Designing a Minibinder for a Uracil-DNA Glycosylase-like Protein

An arginine, with its long, positively charged side chain, sits on a loop of our target, a uracil-DNA glycosylase-like domain-containing protein from Arachidicoccus. Facing it is a helical minibinder of 84 residues. All structures here are computed, so read every change in binding as a prediction rather than a measurement.

Target: MKTEHHPYEPFIPENLEILIVGSFPGKEQTQSTELLNNWFYGAPRNQFWKIIESVFEKELKTREAKQQLFYSLNIGLADVILKAKRTANTNLDQNLDIVEWNDKALKIILLQYPNVCVLCTSKFVEKHFRKLFPYFKNIRSLPSPSPRYATMSLKEKVEAYKKMLAIFDHL

Starting binder: MTAREFLRKRFTKEEAATLIAYLVDLEEDGKLEELKGEEAEIAEKFLDWFFAEEIGEEYEGNPEFDYEEIREVLEEALEYLRAQ

Modelled complex:
């Protein structure tokens, strides 16, 4: 399999307060020739945007709507992997051979926003983020929005996201 | 009956989660046909039912009409996974 490149720059609102950090986009985002409305967490059965819609009671049909919501809430998006090779043609993180971490971009963000709270979207992401930035302490985790993480229902994931996000006064 | 209630009647919670993850993997890899051809369509129908209900949408199919077919596909997949 050839090396895939992250197609998206980190999304960083001017007044960033919360940075949601994932692993790497799905194959449809890195390999697709179709660009309309593709963005972070764009895989067909990924639950992230449905969770966000339920948490904030908003309809998010377009990339622009997602960006406008997150900009207004001071929520950014980034991933820990910049370049990877897939060992199988799936979105499963364990099928990634990591070629390059996104540590340079993430370091710049953390230096510019030293009080940001990082919310990792899986234990895999949290593990690697902590290794990349061992002195950065304001890190928490969310349940994975992957359809593969099915032991937690979408309703349970929504409640977990609501509980985590409730710690932020501006939300 | 919801899809999660259907699963609970026939599988443990851990088995059901493993089945969902496995079928999603196959679908993404374009390998649902590793199940027999007609079983691939049934597995896709089951995934559509399950994920539509997760987001509160009505599934337009009639899962009650197809329950036995879905059960058989899921049981065969579980037996395969146990043999790995």

That arginine is the target's R45, and it forms salt bridges with the binder's E27 and D48. Another target arginine, R148, pairs with the binder's D25 and E28. The binder meets the site mainly through helices 2 and 3. Each candidate is made from the current lead, initially the starting binder, and compared with it. All mutations are in the binder.

Does V24A/D29E/E54D show enhanced predicted affinity over the current lead? Result: No, greatly diminished. In the lead, V24 rests against the target's P147 and R148, D29 against its T90, and E54 hydrogen-bonds to the backbone of its L154. The candidate cannot be placed reliably. Alanine may leave a gap, but any of the mutations could be responsible.

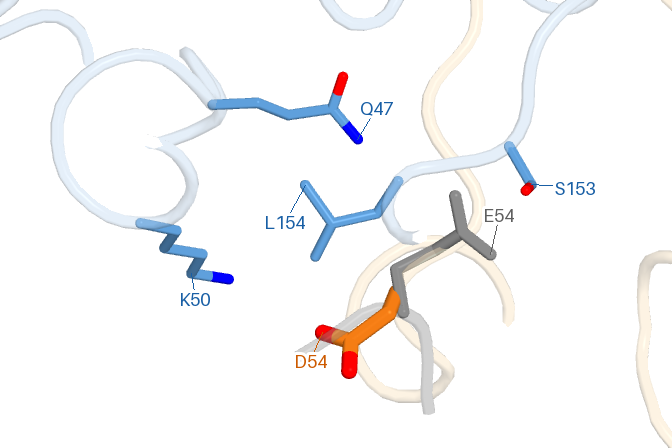
E54D near target Q47, K50 and L154, with the old side chain gray, the new one orange and target residues blue. In every panel, a dashed line is a polar contact in that particular model; the discussion ignores those that don't recur across predictions.

If you tried V24T/E28N/I55L, what would you anticipate? Result: A large predicted decline. No trustworthy binding position emerges. Threonine puts a hydroxyl where valine lay against the target's P147, asparagine lacks the charge that paired with its R148, and leucine reshapes the side chain touching its K50 and L154. Their effects cannot be separated.

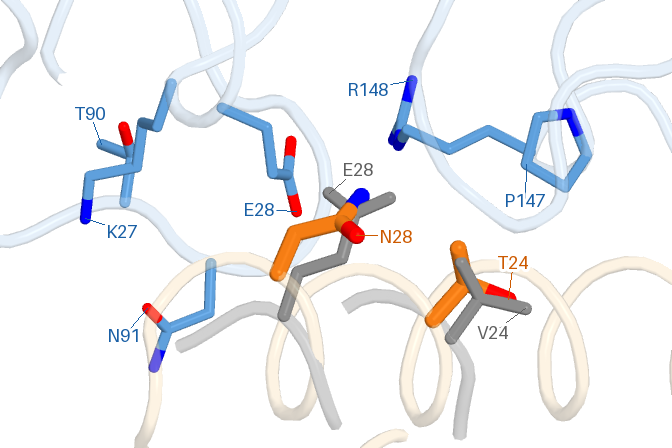
E28N and V24T near target K27, N91, P147 and R148.

Can you tell whether A17S/D25E/E54W improves affinity? Result: No, predicted affinity drops sharply. The new interface is uncertain. Serine adds polarity beside the target's T151, glutamate lengthens the acid paired with its R148, and tryptophan may be too bulky where E54 met its L154.

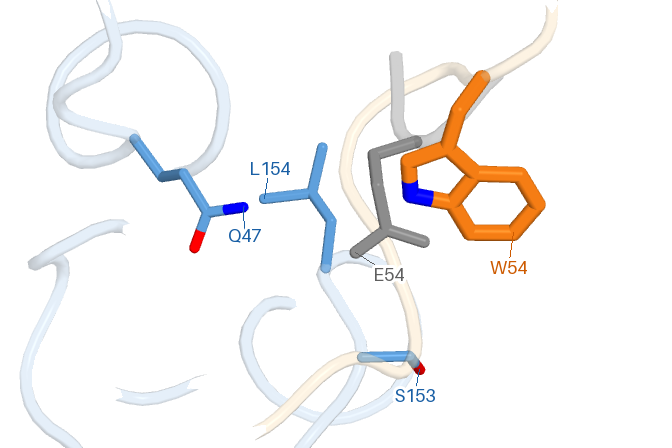
E54W near target Q47, S153 and L154, laid onto the earlier pose.

Tighter or looser binding after A17L/E27A/L47A? Result: Much looser, by prediction. Leucine needs more room than A17 did against the target's T151, while the alanines remove E27's salt bridge to its R45 and L47's glancing contact with that arginine. The candidate finds no convincing fit, perhaps through crowding or lost charge.

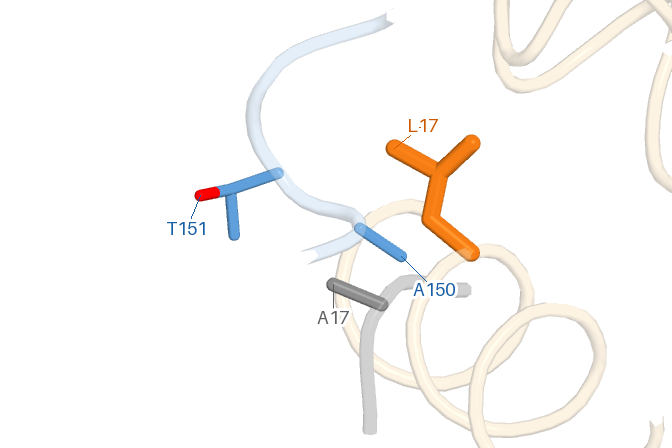
A17L near target A150 and T151, laid onto the earlier pose.

Does D25R/E54D show enhanced affinity over the current lead? Result: No, the prediction is greatly diminished. Its placement is unresolved. D25R puts a positive charge where an acid paired with the target's R148, making repulsion a plausible cause, although the acid that reached the target's L154 is also shortened.

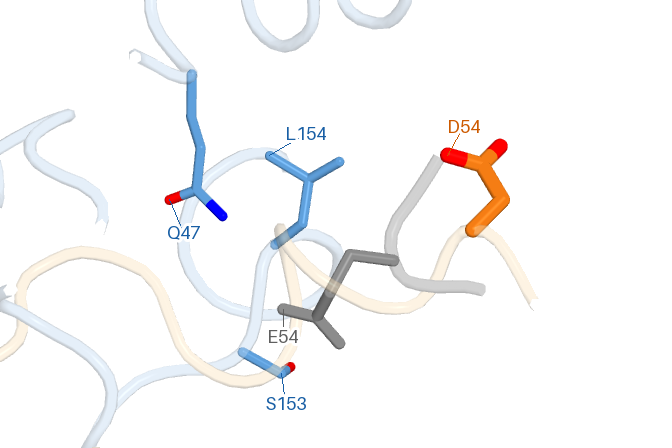
E54D near target Q47, S153 and L154, laid onto the earlier pose.

What would you anticipate from E27N alone? Result: A steep decline in predicted binding. This single mutation on helix 2 leaves no dependable complex. Asparagine is polar but shorter and uncharged, which suggests that E27's salt bridge to the target's R45 helps anchor the binder.

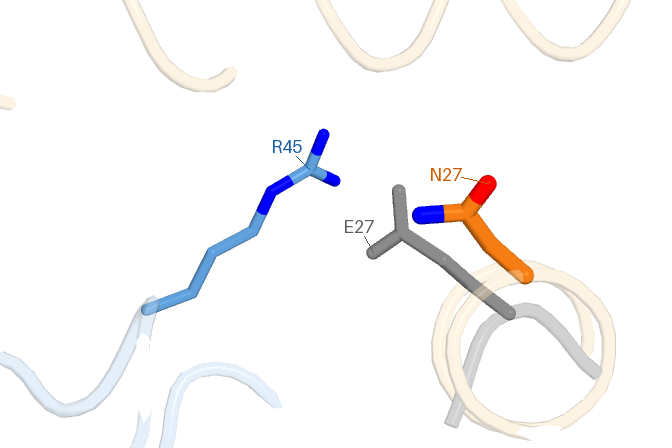
E27N beside target R45.

Would you say I20M/D48S improves affinity? Result: No, computed affinity falls a long way. Flexible methionine replaces a branched side chain against the target's A150, and serine removes helix 3's salt bridge to its R45. Either could explain why the candidate has no clear docking position.

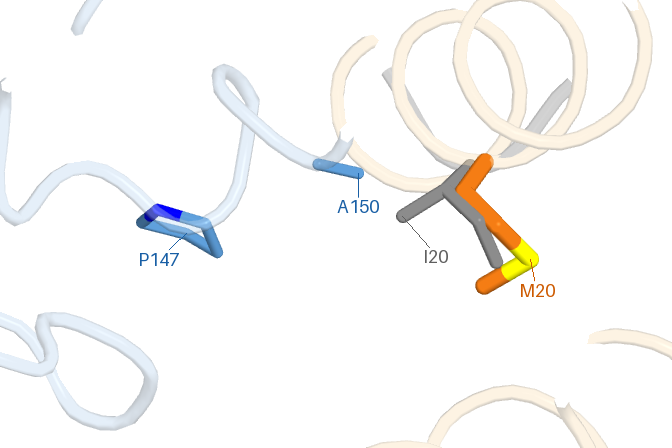
I20M near target P147 and A150.

Tighter or looser after A17K/E27Y? Result: Far looser in the model. Lysine brings length and charge beside the target's T151, and tyrosine replaces the acid facing its R45. No reliable arrangement results, consistent with a need for E27, though lysine may contribute.

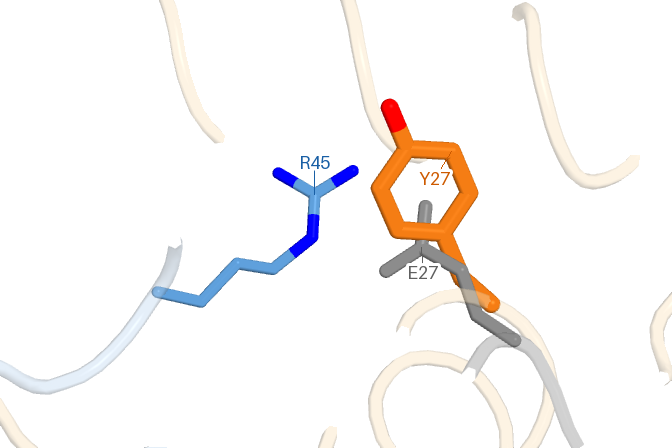
E27Y beside target R45, laid onto the earlier pose.

Does E27L show enhanced affinity over the current lead? Result: No, it is predicted to be greatly diminished. Leucine offers the target's R45 only a hydrocarbon surface, and the binder's position becomes uncertain. With polar and nonpolar replacements each failing alone, the missing negative charge is the likeliest cause.

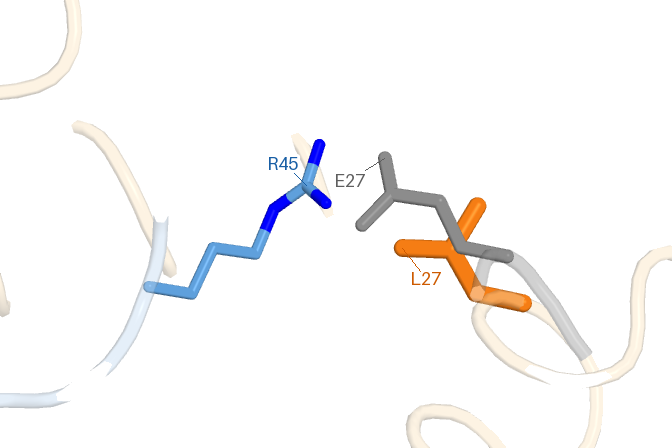
E27L beside target R45.

If you tried I55N/Y67F/L81K, what would you anticipate? Result: A predicted improvement. On helix 3, I55 touched the target's K50 and L154, whereas N55 keeps only the K50 contact. An amide may suit that charged neighbor better. Positions 67 and 81 on helix 4 have no lasting target contact before or after, but could act through the fold, so credit cannot be assigned. All three mutations enter the current lead.

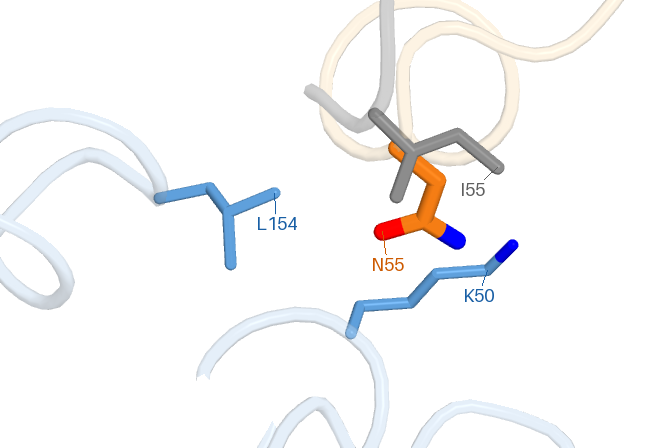
I55N near target K50 and L154.

Can you tell whether E44K/E54D improves affinity? Result: Yes, predicted affinity improves. D54 trades the contacts with the target's L154 for a hydrogen bond to its Q47, while the binder's K13 and F50 newly touch target T151 and A150. E44 only grazed the target's R45, and K44 puts a like charge near it, which hardly explains a gain. E54D also appeared in two losing candidates, so its companions or the background evidently matter. Both mutations are carried forward.

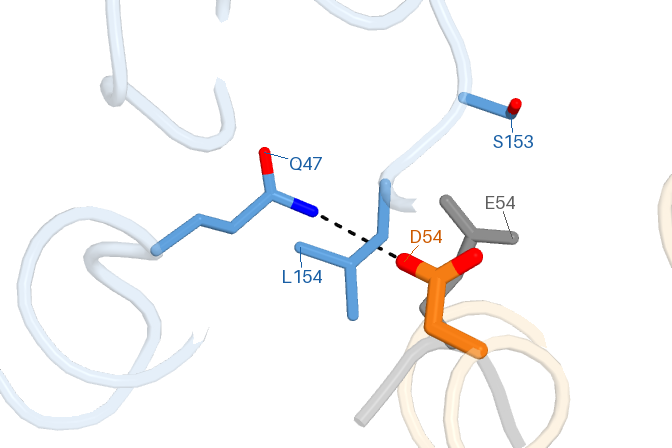
E54D near target Q47, S153 and L154.

Tighter or looser after E27K/E28L/F51V? Result: Much looser, as modeled. The new residues at 27 and 28 hold no stable target contact, giving up the salt bridges to R45 and R148 and hydrogen bonds to the target's K27 and N91. V51 still touches the target's R45 but, unlike the larger phenylalanine, misses its P147. The losses probably add up.

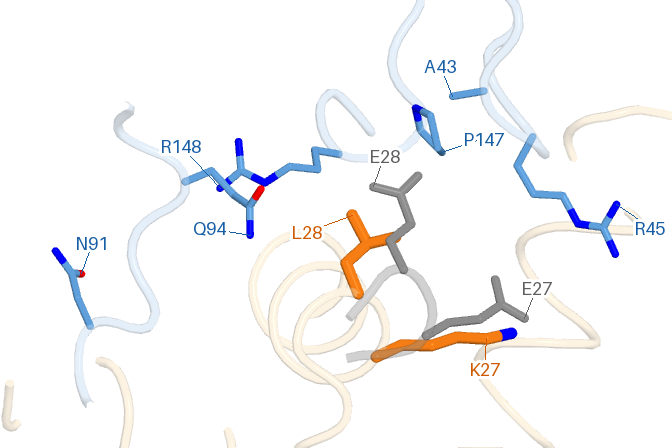
E28L and E27K near target R45, N91, P147 and R148.

Does A17Y/I20A/E28D show enhanced affinity over the current lead? Result: No, predicted affinity is greatly diminished. Tyrosine adds bulk at the target's T151, alanine withdraws it from A150, and aspartate keeps its charge but has less reach toward target R148 and N91. Without a credible complex, these explanations remain guesses.

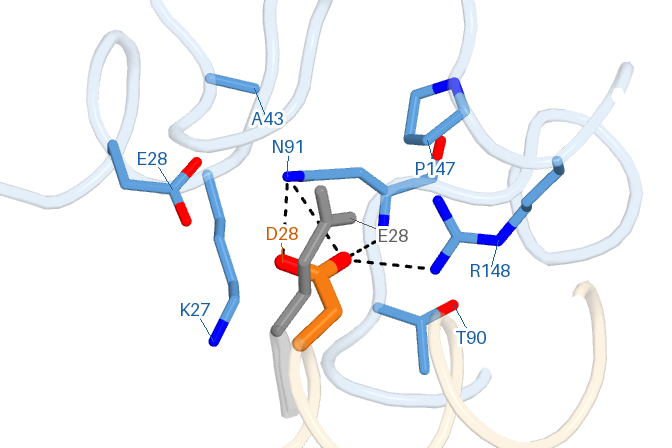
E28D near target K27, N91 and R148.

What would you anticipate from D25K/G30R/K44Y? Result: A large computed decline. K25 loses the salt bridge to the target's R148 and may repel it. Position 30, in a loop, still has no regular target partner, and Y44 only brushes the target's R45. The binder shifts, its E28 losing target K27 and N91 and its F50 losing target A150.

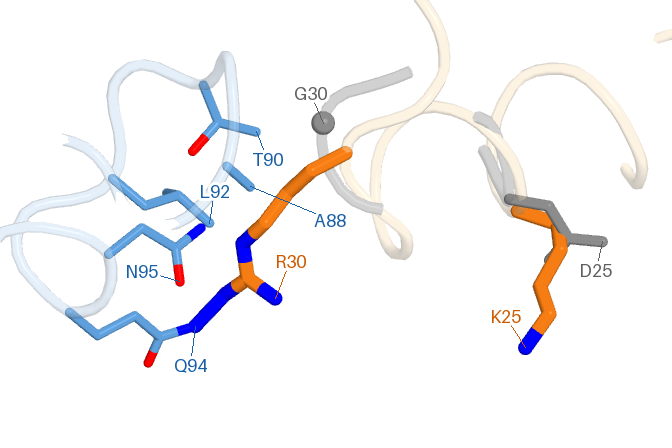
D25K and G30R near target T90, L92 and Q94, with the old binder laid onto the new pose.

Would you say E28Q/G30Y/L47W improves affinity? Result: No, modeled affinity drops steeply. Glutamine keeps glutamate's length but cannot form its salt bridge to the target's R148. Tyrosine replaces a flexible loop glycine, and tryptophan enlarges a residue now resting on the target's R45. The candidate has no secure placement, and the cause is not isolated.

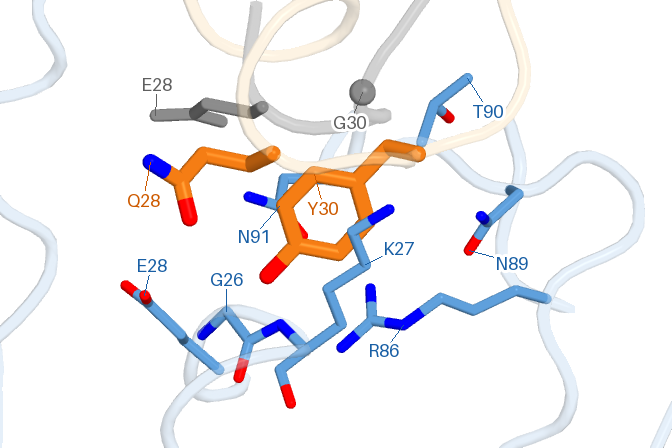
E28Q and G30Y near target K27, T90 and N91, laid onto the earlier pose.

Tighter or looser after R10Y? Result: Tighter, by prediction. Neither arginine nor tyrosine at this helix 1 position keeps contact with the target. The binder's K13 even lets go of target T151, and its E28 of target K27 and N91. The contacts do not explain the gain, which may be indirect. R10Y joins the current lead.

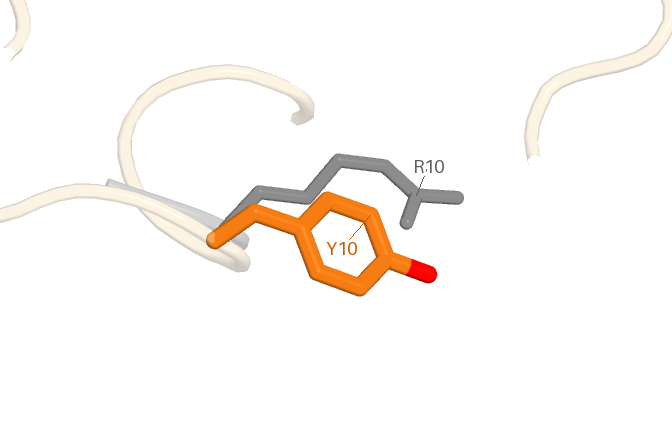
R10Y, with no target residue close enough to be drawn.

Does D25T/A43V/E53T show enhanced affinity over the current lead? Result: No, it is predicted to be comparable. T25 gives up the salt bridge and only skims the target's R148 and T90, while positions 43 and 53 remain without steady contacts. Elsewhere, binder A17 gains target T151 and binder E28 gains target K27 and T90, as F50 and N55 lose target A150 and L154. These trades may balance, and D25's charge appears dispensable here. The lead is unchanged.

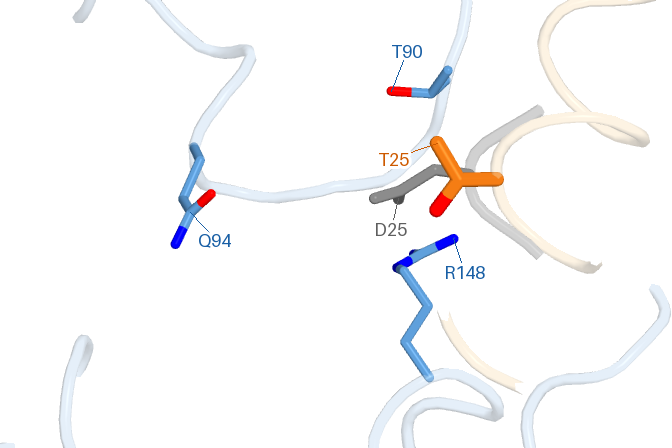
D25T near target T90, Q94 and R148.

If you tried E27S/Q84M, what would you anticipate? Result: A large predicted decline. S27 hardly reaches the target's R45, and at the binder's tip M84 loses a faint contact with target L92. The binder's E28 regains target K27 and N91, and its K44 no longer sits near R45, but neither change appears to make up for the missing salt bridge.

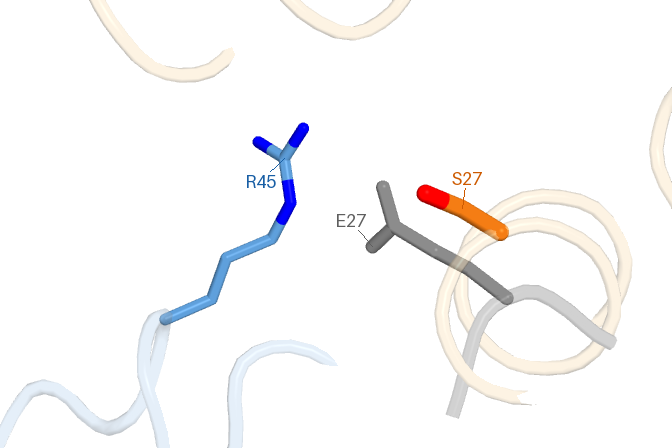
E27S beside target R45.

The best design overall carries R10Y/E44K/E54D/I55N/Y67F/L81K. It is predicted to bind far better than the starting binder, with a confidently modeled interface.

Final binder: MTAREFLRKYFTKEEAATLIAYLVDLEEDGKLEELKGEEAEIAKKFLDWFFAEDNGEEYEGNPEFDFEEIREVLEEALEYKRAQ

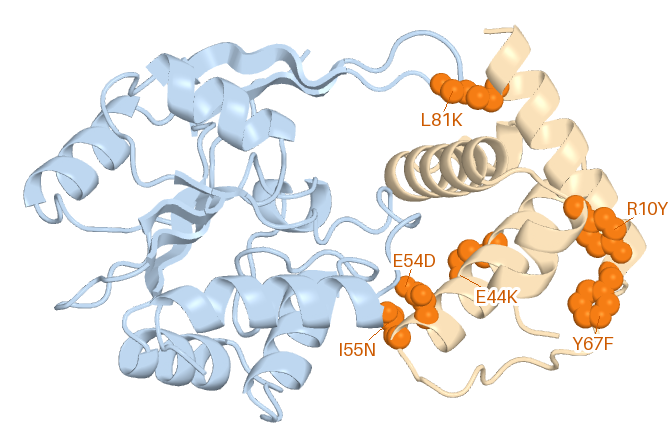
The final complex, with the target pale blue, the binder pale orange and side chains that differ from the start as orange spheres.

The predictions favor acids facing the target's two arginines. The clearest case is binder E27 against R45: every replacement fares much worse, including two tested alone. Binder D48 against R45 and E28 against R148 also look worth keeping, though they were changed only alongside other residues. Position 25 can accept threonine in at least one combination, but both candidates with a positive charge there lose heavily.

Between these charges, the modeled interface uses nonpolar binder side chains: I20 and F50 on target A150, A21 and V24 on R148, and V24 and F51 on P147. Binder R4 hydrogen-bonds to the backbone of A150, while Y22 and L26 cover target L92. At the end of helix 3, the predictions favor short polar residues, with D54 and N55 both hydrogen-bonding to target Q47 and neighboring E57 pairing with target K50. Above all, they argue against removing the acid at 27, and more tentatively against shrinking positions 20, 24 and 51 or adding bulk at 17.